# An antibody Fv against an archaeal eL8/eL30/eS12/Gadd45 domain protein

The target was an archaeal ribosomal protein eL8/eL30/eS12/Gadd45 domain-containing protein, or possibly one domain of it: MDYNWELGRLKETGKFVLGEKTTKKLVKKGEVKAVLFANEPHLKSEFDQTKSPKFTVPLNSLQLGNLFGKPYPVSMIGVIDSGVSQFRENE

The starting Fv, numbered sequentially along each chain, was: VH: QVQLQQSGAELVRPGTSVKVSCKASGYTDPFYILQWIKQRPGQGLEWIGVIIHGFFYEDYNANFKGKATLTADKSSSIVYMQLSSLTSDDSAVYFCARLLFPYDNDTYYWGQGTTLTVSS VL: DVVMTQTPLSLPVSLGDQASISCSSSQSLLDSDGNTFFHWYLQKPGQSPKLLIYKISNRASGVPDRFSGSGSGTYFTLKISRVEAEDLGVYFCSQEKGPHITFGGGTKLEIK

Structure prediction before any mutation:
Amino acid sequence: MDYNWELGRLKETGKFVLGEKTTKKLVKKGEVKAVLFANEPHLKSEFDQTKSPKFTVPLNSLQLGNLFGKPYPVSMIGVIDSGVSQFRENE
Amino acid sequence: QVQLQQSGAELVRPGTSVKVSCKASGYTDPFYILQWIKQRPGQGLEWIGVIIHGFFYEDYNANFKGKATLTADKSSSIVYMQLSSLTSDDSAVYFCARLLFPYDNDTYYWGQGTTLTVSS
Amino acid sequence: DVVMTQTPLSLPVSLGDQASISCSSSQSLLDSDGNTFFHWYLQKPGQSPKLLIYKISNRASGVPDRFSGSGSGTYFTLKISRVEAEDLGVYFCSQEKGPHITFGGGTKLEIK
Repeated sequence: MDYNWELGRLKETGKFVLGEKTTKKLVKKGEVKAVLFANEPHLKSEFDQTKSPKFTVPLNSLQLGNLFGKPYPVSMIGVIDSGVSQFRENE
Repeated sequence: QVQLQQSGAELVRPGTSVKVSCKASGYTDPFYILQWIKQRPGQGLEWIGVIIHGFFYEDYNANFKGKATLTADKSSSIVYMQLSSLTSDDSAVYFCARLLFPYDNDTYYWGQGTTLTVSS
Repeated sequence: DVVMTQTPLSLPVSLGDQASISCSSSQSLLDSDGNTFFHWYLQKPGQSPKLLIYKISNRASGVPDRFSGSGSGTYFTLKISRVEAEDLGVYFCSQEKGPHITFGGGTKLEIK
């Protein structure tokens, strides 16, 4: 998977939520198609515990936040609709 | 409404370089995907490559690797295509376009085209 | 990359005729989520291409219902039920699954 391309496709055509709290709330409701994690070592335990389809993208949390127009770090993204991106079940 | 405005026609000598611009307006988000397409006179459309403004991503048609370089201005909505080592084969109209749009509408945008003439 | 093969290269018609243009792909364009990013464009002299049909069969805004698209997988067809003078030009098919995009070679619709 070309993660940089797929992040662009997700942002252009998908539906998503930013942040751990919001993402986890929607995961409990069964409304999340995939969970994206920033590439940071301290997220490994949270990644391993996640049951939904999951991906680590090649960005740190500050870069991921900036990509989505936020001045703060984003460690986790909940994908509601992948759009034309490949962030869905079976990677 | 989104619009793609390209820079004007270029007349250049072989062996030089040229930089064509594409300015997107009407976006409220600094993040967007732009394609570049070549069309020689009386011929079909040839995809050059893609760039994502607001993210460091570009990819190229293998036939244009080393010929075309796509860049984006961080402080503006302008994307550039530079063509190097120009020959008469580079004489064409070049389009920038926004493709790959949402499922439930037909939102596509093509720039007006930039005519490049390479003459000795 | 996906090769798009378009036929015919030239299609001479009389006004009021039905016209049919075909395009095939070297591999299936069906995405894993059921989408097919296959489109038809019309380019008139001196203009940028304009979208006619997107995702096989959906008419773009402002496109008359005499245009229809059909197909699946690797084979696609554009039909014009009654050709009008404004329909003349070059028709291109495209696959836009990305990141690499490819176009058919074009079909010139022209008066006999």

All structures and effects on binding here are a prediction model's presumably reasonable guesses, and none was measured.

## CDR-H3 and target T13

The first mutant carried two heavy-chain swaps, L to D at position 100 and Y to W at position 103. Both old residues grazed target T13, and Y103 also brushed target D81 and G83. The predicted effect was negative, and the starting design remained the working design. The model could not place the mutant reliably, but an aspartate near the target's acidic E12 and D81 may have been unwelcome.

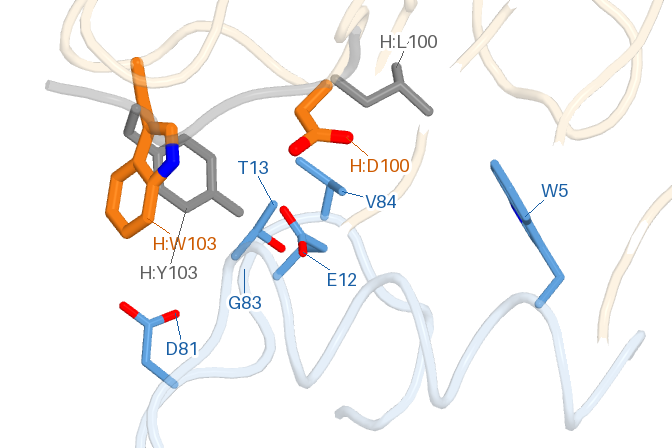
Heavy-chain L to D at position 100 and Y to W at position 103 near target E12, T13 and D81, with old side chains gray, new ones orange and target residues blue. Only one of the repeated predictions is pictured each time, with dashes for its possible hydrogen bonds; a bond that most other predictions lack is treated as absent in the text.

Next came heavy-chain F to P at position 56, which had no consistent target contact, with heavy-chain Y to K at position 103, beside target T13, D81 and G83. This mutant was superior by the score and became the working design. P56 rested against target L67, while K103 only skimmed target T13. The new hydrophobic contact could have helped, as could a positive charge near target D81.

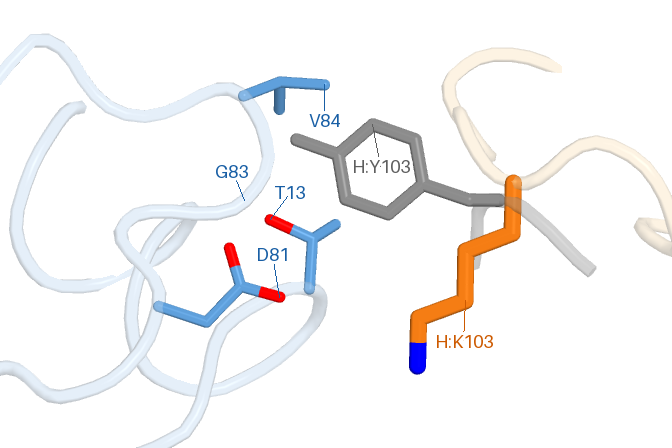
Heavy-chain Y to K at position 103, with target T13, D81, G83 and V84.

Heavy-chain P to W at position 102 was paired with light-chain G to V at position 98. The proline lay against target T13 and V84, and the glycine just reached target W5. The pair was predicted to be strongly deleterious. No dependable complex emerged; the indole may have been too large, or the light-chain loop may have needed glycine's flexibility.

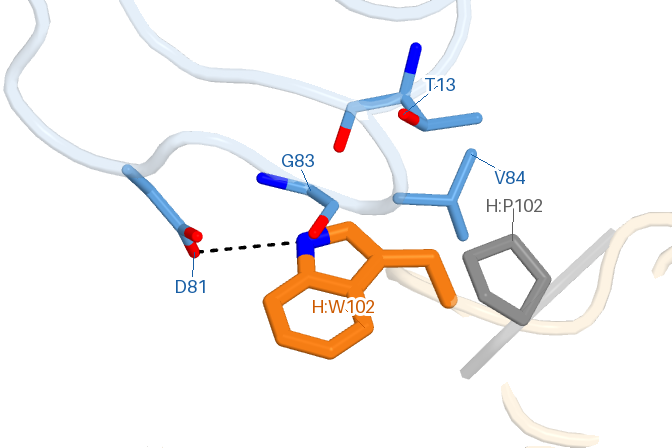
Heavy-chain P to W at position 102, with target T13, D81, G83 and V84.

Another mutant combined heavy-chain P to V at position 102 with light-chain F to R at position 37, whose ring also met target V84. It was predicted to be neutral and was not kept. V102 preserved the proline's contacts, as suited a similarly sized side chain. R37 still reached target V84 but brought positive charge close to target R9, and light-chain D33 lost its salt bridge to target R88. The contacts did not explain why this cost so little.

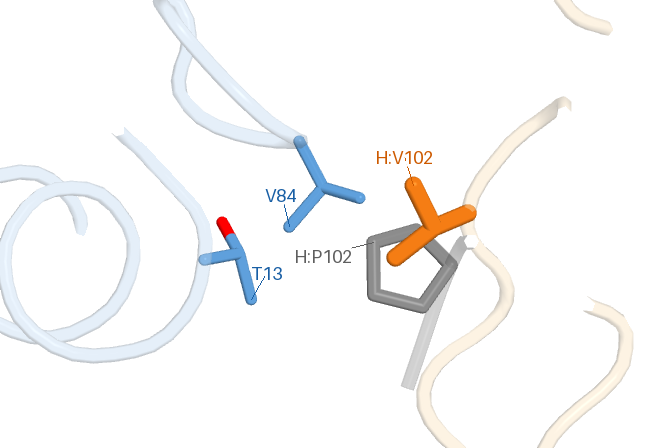
Heavy-chain P to V at position 102, with target T13 and V84.

## CDR-H2, CDR-L3 and the helix bearing target W5

Two adjacent heavy-chain residues changed together, F to T at position 55 and P to W at position 56. F55 lay across target N4, L7, G8 and L67, and P56 shared that last leucine. The mutant was expected to be a much weaker binder, and its placement was uncertain. Threonine probably covered too little of this largely nonpolar patch, although replacing the proline could also have reshaped the loop.

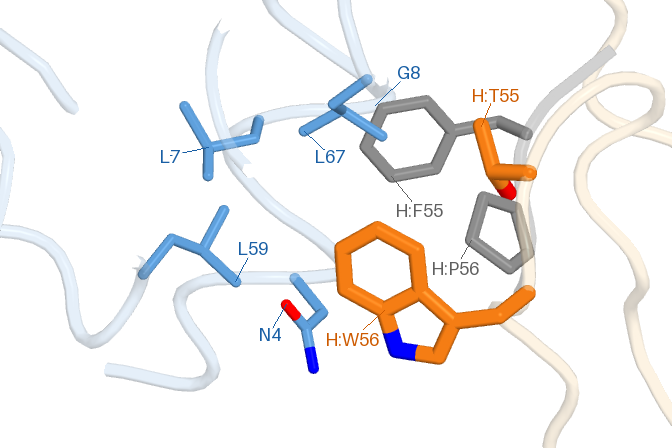
Heavy-chain F to T at position 55 and P to W at position 56, with target N4, L7, G8 and L67.

The same ring was replaced in a mutant with heavy-chain F to M at position 55 and heavy-chain V to H at position 50, where valine touched target W5. The predicted effect was about nil, so the working design stood. In a shifted pose, H50 still met target W5 and M55 retained target N4 and L67, suggesting that a long hydrophobic side chain could stand in for the ring. Light-chain D31 gained a salt bridge to target R88, perhaps offsetting the loss of heavy-chain Y57's hydrogen bond to target D2 and light-chain P99's contact with target W5.

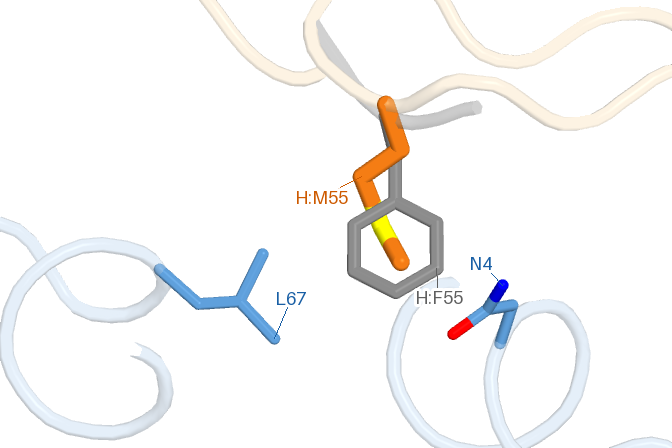
Heavy-chain F to M at position 55 near target N4 and L67, with the old binder laid onto the new pose.

Heavy-chain R to Y at position 98 came with light-chain P to Y at position 99. The arginine formed a salt bridge with target E12, and the proline sat against target W5. By the score, this mutant was far inferior. It gave no trustworthy pose, but tyrosine could not have replaced the charge pair, and the second ring may have crowded the tryptophan.

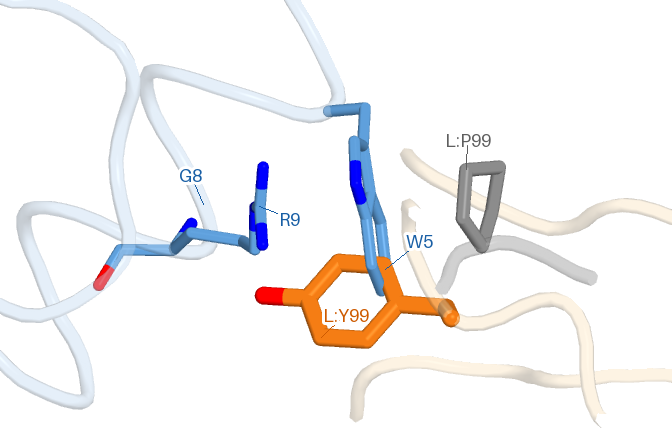
Light-chain P to Y at position 99 near target W5, G8 and R9, with the mutant laid onto the earlier design's pose.

Two residues touching target W5 were then swapped together, heavy-chain V to L at position 50 and light-chain P to I at position 99. The predicted effect was strongly negative, with no well-defined complex. Both replacements were hydrophobic, so shape or loop conformation probably mattered more than greasiness alone.

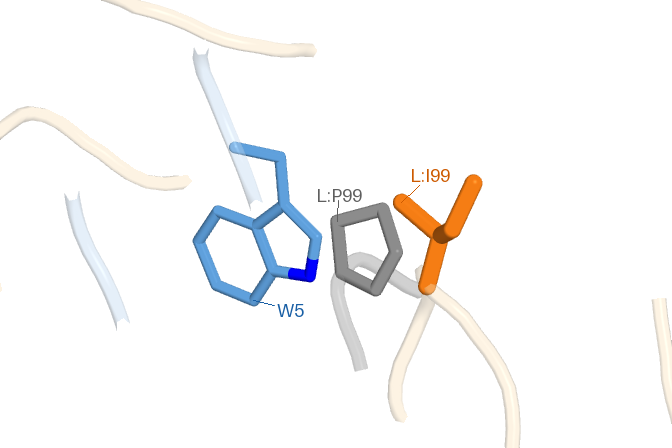
Light-chain P to I at position 99 near target W5, with the mutant superposed on the earlier design's pose.

Light-chain P to Y at position 99, beside target W5, was also tried with heavy-chain Y to T at position 57. Y57 hydrogen-bonded to target D2 and leaned on target D2, N4 and W5. A much weaker binder was expected, and the model settled on no clear arrangement. Threonine kept a hydroxyl but probably lacked the reach to use it, and the proline swap was again a suspect.

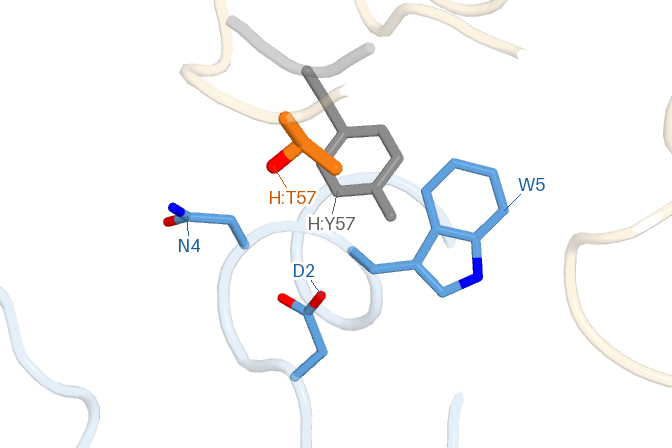
Heavy-chain Y to T at position 57, with target D2, N4 and W5.

The next mutant had heavy-chain V to W at position 50, against target W5, and light-chain K to Q at position 97, where a backbone hydrogen bond linked the residue to target R9. These swaps were predicted to be highly deleterious and left the binding mode unresolved. Glutamine could in principle have kept a backbone bond, so suspicion fell more on the indole, which may not have fitted where histidine had.

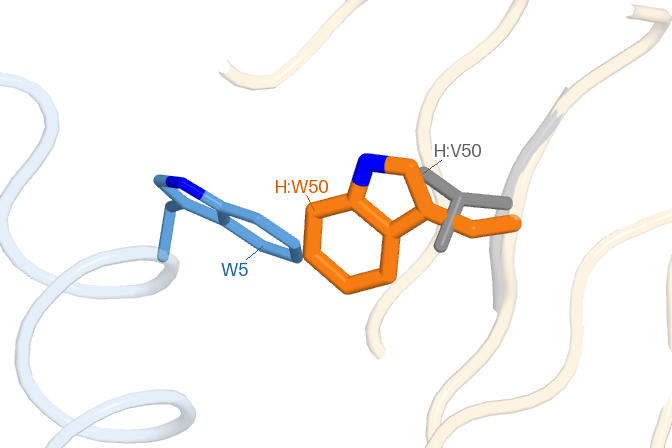
Heavy-chain V to W at position 50 near target W5, with the mutant overlaid on the earlier design's pose.

In the heavy chain, I to E at position 52 accompanied F to N at position 55. I52 contacted target W5, while F55 covered target N4, L7, G8 and L67. The mutant was far inferior by the score and could not be positioned with any certainty. Burying a carboxylate and an amide against this surface would probably have cost hydration with little in return.

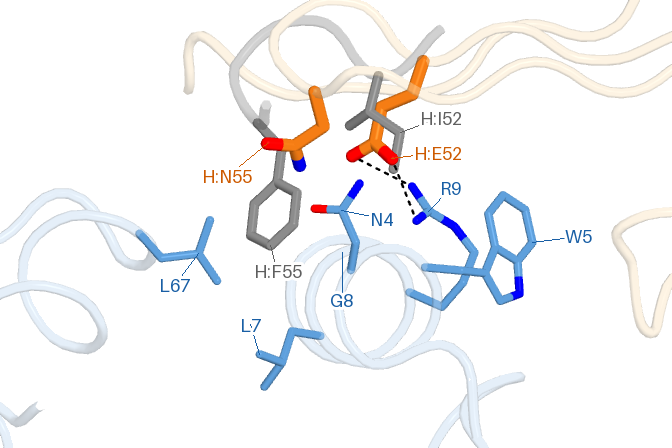
Heavy-chain I to E at position 52 and F to N at position 55, with target N4, W5, L7, G8 and L67.

Heavy-chain I to M at position 52, again at target W5, was combined with light-chain L to V at position 30, which had no regular target contact. The pair was predicted to be beneficial and entered the working design. M52 reached target G8 as well as W5, plausibly because its flexible side chain could fill the space over the glycine. V30 stayed off the target, but in its loop light-chain D31 gained a salt bridge to target R88, and light-chain N35 met target V84 and hydrogen-bonded to the backbone of target G83. Either swap could have been responsible.

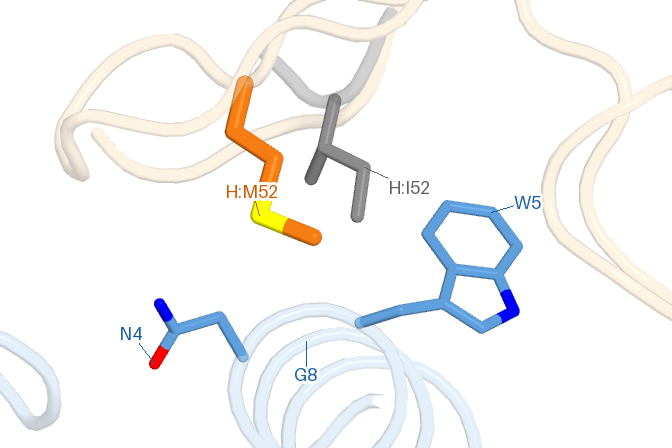
Heavy-chain I to M at position 52, with target N4, W5 and G8.

Two light-chain swaps followed, E to Y at position 96 and P to L at position 99. E96 lightly touched target R9, and P99 still lay against target W5. The predicted effect was sharply negative, and no reliable pose was found. Losing an acid near the arginine may have hurt, but the recurring pattern pointed toward the proline.

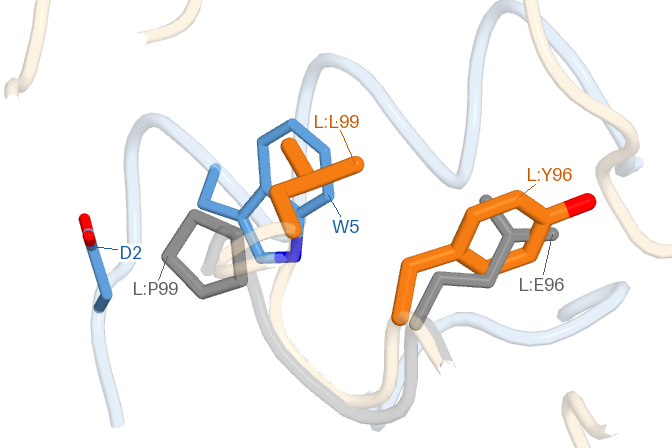
Light-chain E to Y at position 96 and P to L at position 99 near target D2 and W5, with the mutant laid onto the earlier design's pose.

## CDR-H1 and its neighbouring loops

Two heavy-chain prolines were exchanged, P to N at position 30 and P to S at position 102; by then neither held a steady target contact. The mutant was expected to be a stronger binder and became the working design. N30 made no lasting contact, whereas S102 settled against target T13. Light-chain S32 and D33 gained hydrogen bonds to target R88 and S82, respectively, although heavy-chain D104 came close to the like-charged target D81. Removing either proline may have let the loops seat better.

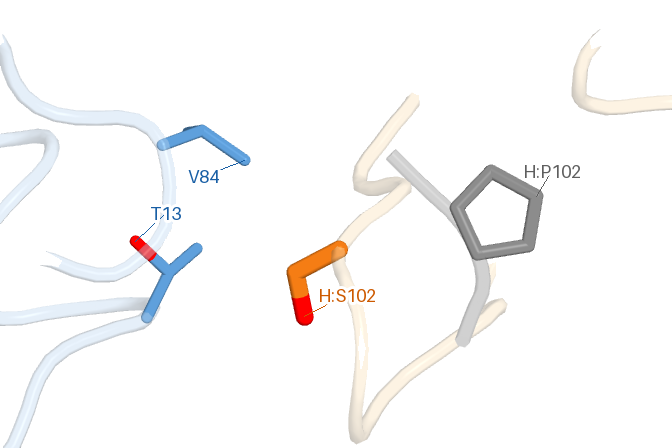
Heavy-chain P to S at position 102 near target T13 and V84, with the old binder superposed on the new pose.

Heavy-chain F to Y at position 31 was tested with heavy-chain I to K at position 33. F31 lay along target G8, K11 and E12, and I33 touched target W5 and E12. The combination was predicted to be severely deleterious, with no credible complex. Despite the nearby glutamate, lysine may have suited the tight spot beside the tryptophan poorly, and the added hydroxyl may also have lacked room.

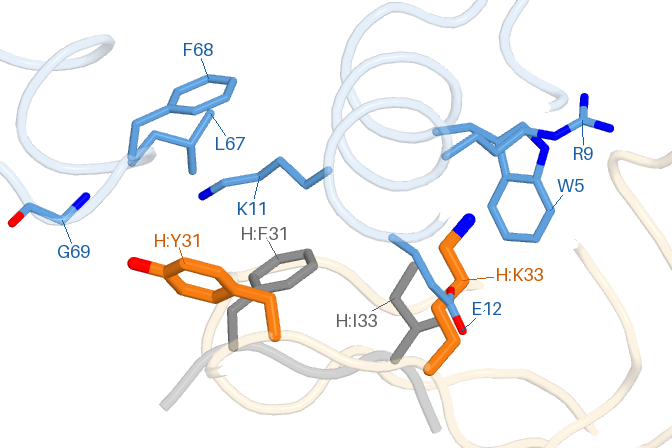
Heavy-chain F to Y at position 31 and I to K at position 33, with target W5, R9, K11 and E12.

Heavy-chain I to Y at position 33, between target W5 and E12, was paired with light-chain D to V at position 31, which lay against target R88 in a salt bridge. The score marked this mutant as far inferior, and its pose was indeterminate. Valine could not pair with the arginine, and tyrosine, like lysine, may have been too long for the isoleucine's place.

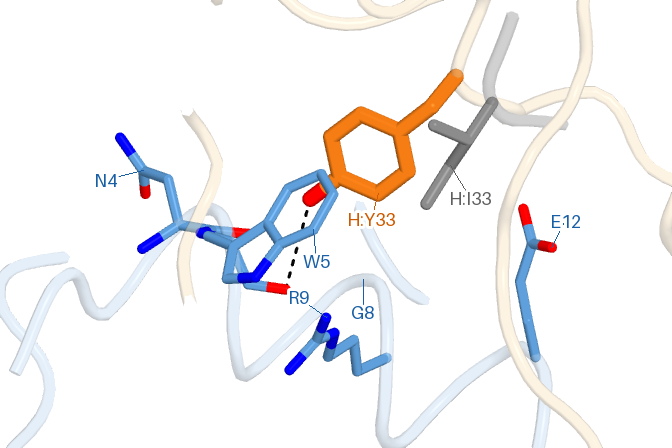
Heavy-chain I to Y at position 33, with target W5, G8, R9 and E12.

## What the target wants

The best design carried the heavy-chain swaps P to N at position 30, I to M at 52, F to P at 56, P to S at 102 and Y to K at 103, plus light-chain L to V at 30. It was far superior to the start by the score, with a confidently predicted interface.

Its sequence was: VH: QVQLQQSGAELVRPGTSVKVSCKASGYTDNFYILQWIKQRPGQGLEWIGVIMHGFPYEDYNANFKGKATLTADKSSSIVYMQLSSLTSDDSAVYFCARLLFSKDNDTYYWGQGTTLTVSS VL: DVVMTQTPLSLPVSLGDQASISCSSSQSLVDSDGNTFFHWYLQKPGQSPKLLIYKISNRASGVPDRFSGSGSGTYFTLKISRVEAEDLGVYFCSQEKGPHITFGGGTKLEIK

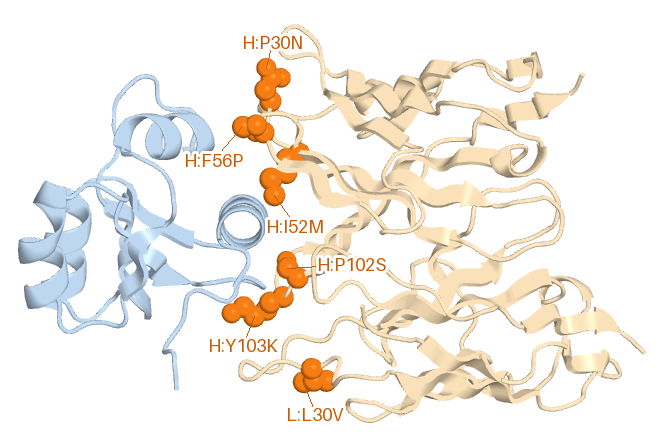
The whole final complex, with the target pale blue, the binder pale orange and side chains that differ from the start as orange spheres.

The predictions favored a close-fitting hydrophobic surround for target W5, supplied by heavy-chain I33, M52 and Y57 and light-chain P99, with Y57 also hydrogen-bonding to target D2. Heavy-chain F31 gave aromatic cover to target G8, K11 and E12. Heavy-chain position 55 suited phenylalanine, or possibly methionine, against target N4 and L67. Target T13 took heavy-chain L100 and a small residue at position 102, while target V84 took light-chain N35 and F37.

Around this core, the predictions favored complementary charges: heavy-chain R98 with target E12, heavy-chain K103 with target D81, and light-chain D31 and D33 with target R88, supported by a hydrogen bond from light-chain S32. Heavy-chain D59 and D104 remained close to the like-charged target D2 and D81, and neither was tested.

The predictions disfavored mutants that replaced light-chain P99, lengthened heavy-chain I33, shortened heavy-chain Y57, put an acid at heavy-chain position 52 or a small polar residue at 55, or swapped out the salt-bridging heavy-chain R98 or light-chain D31. Because every swap came with a partner, these preferences remained inferences from pairs.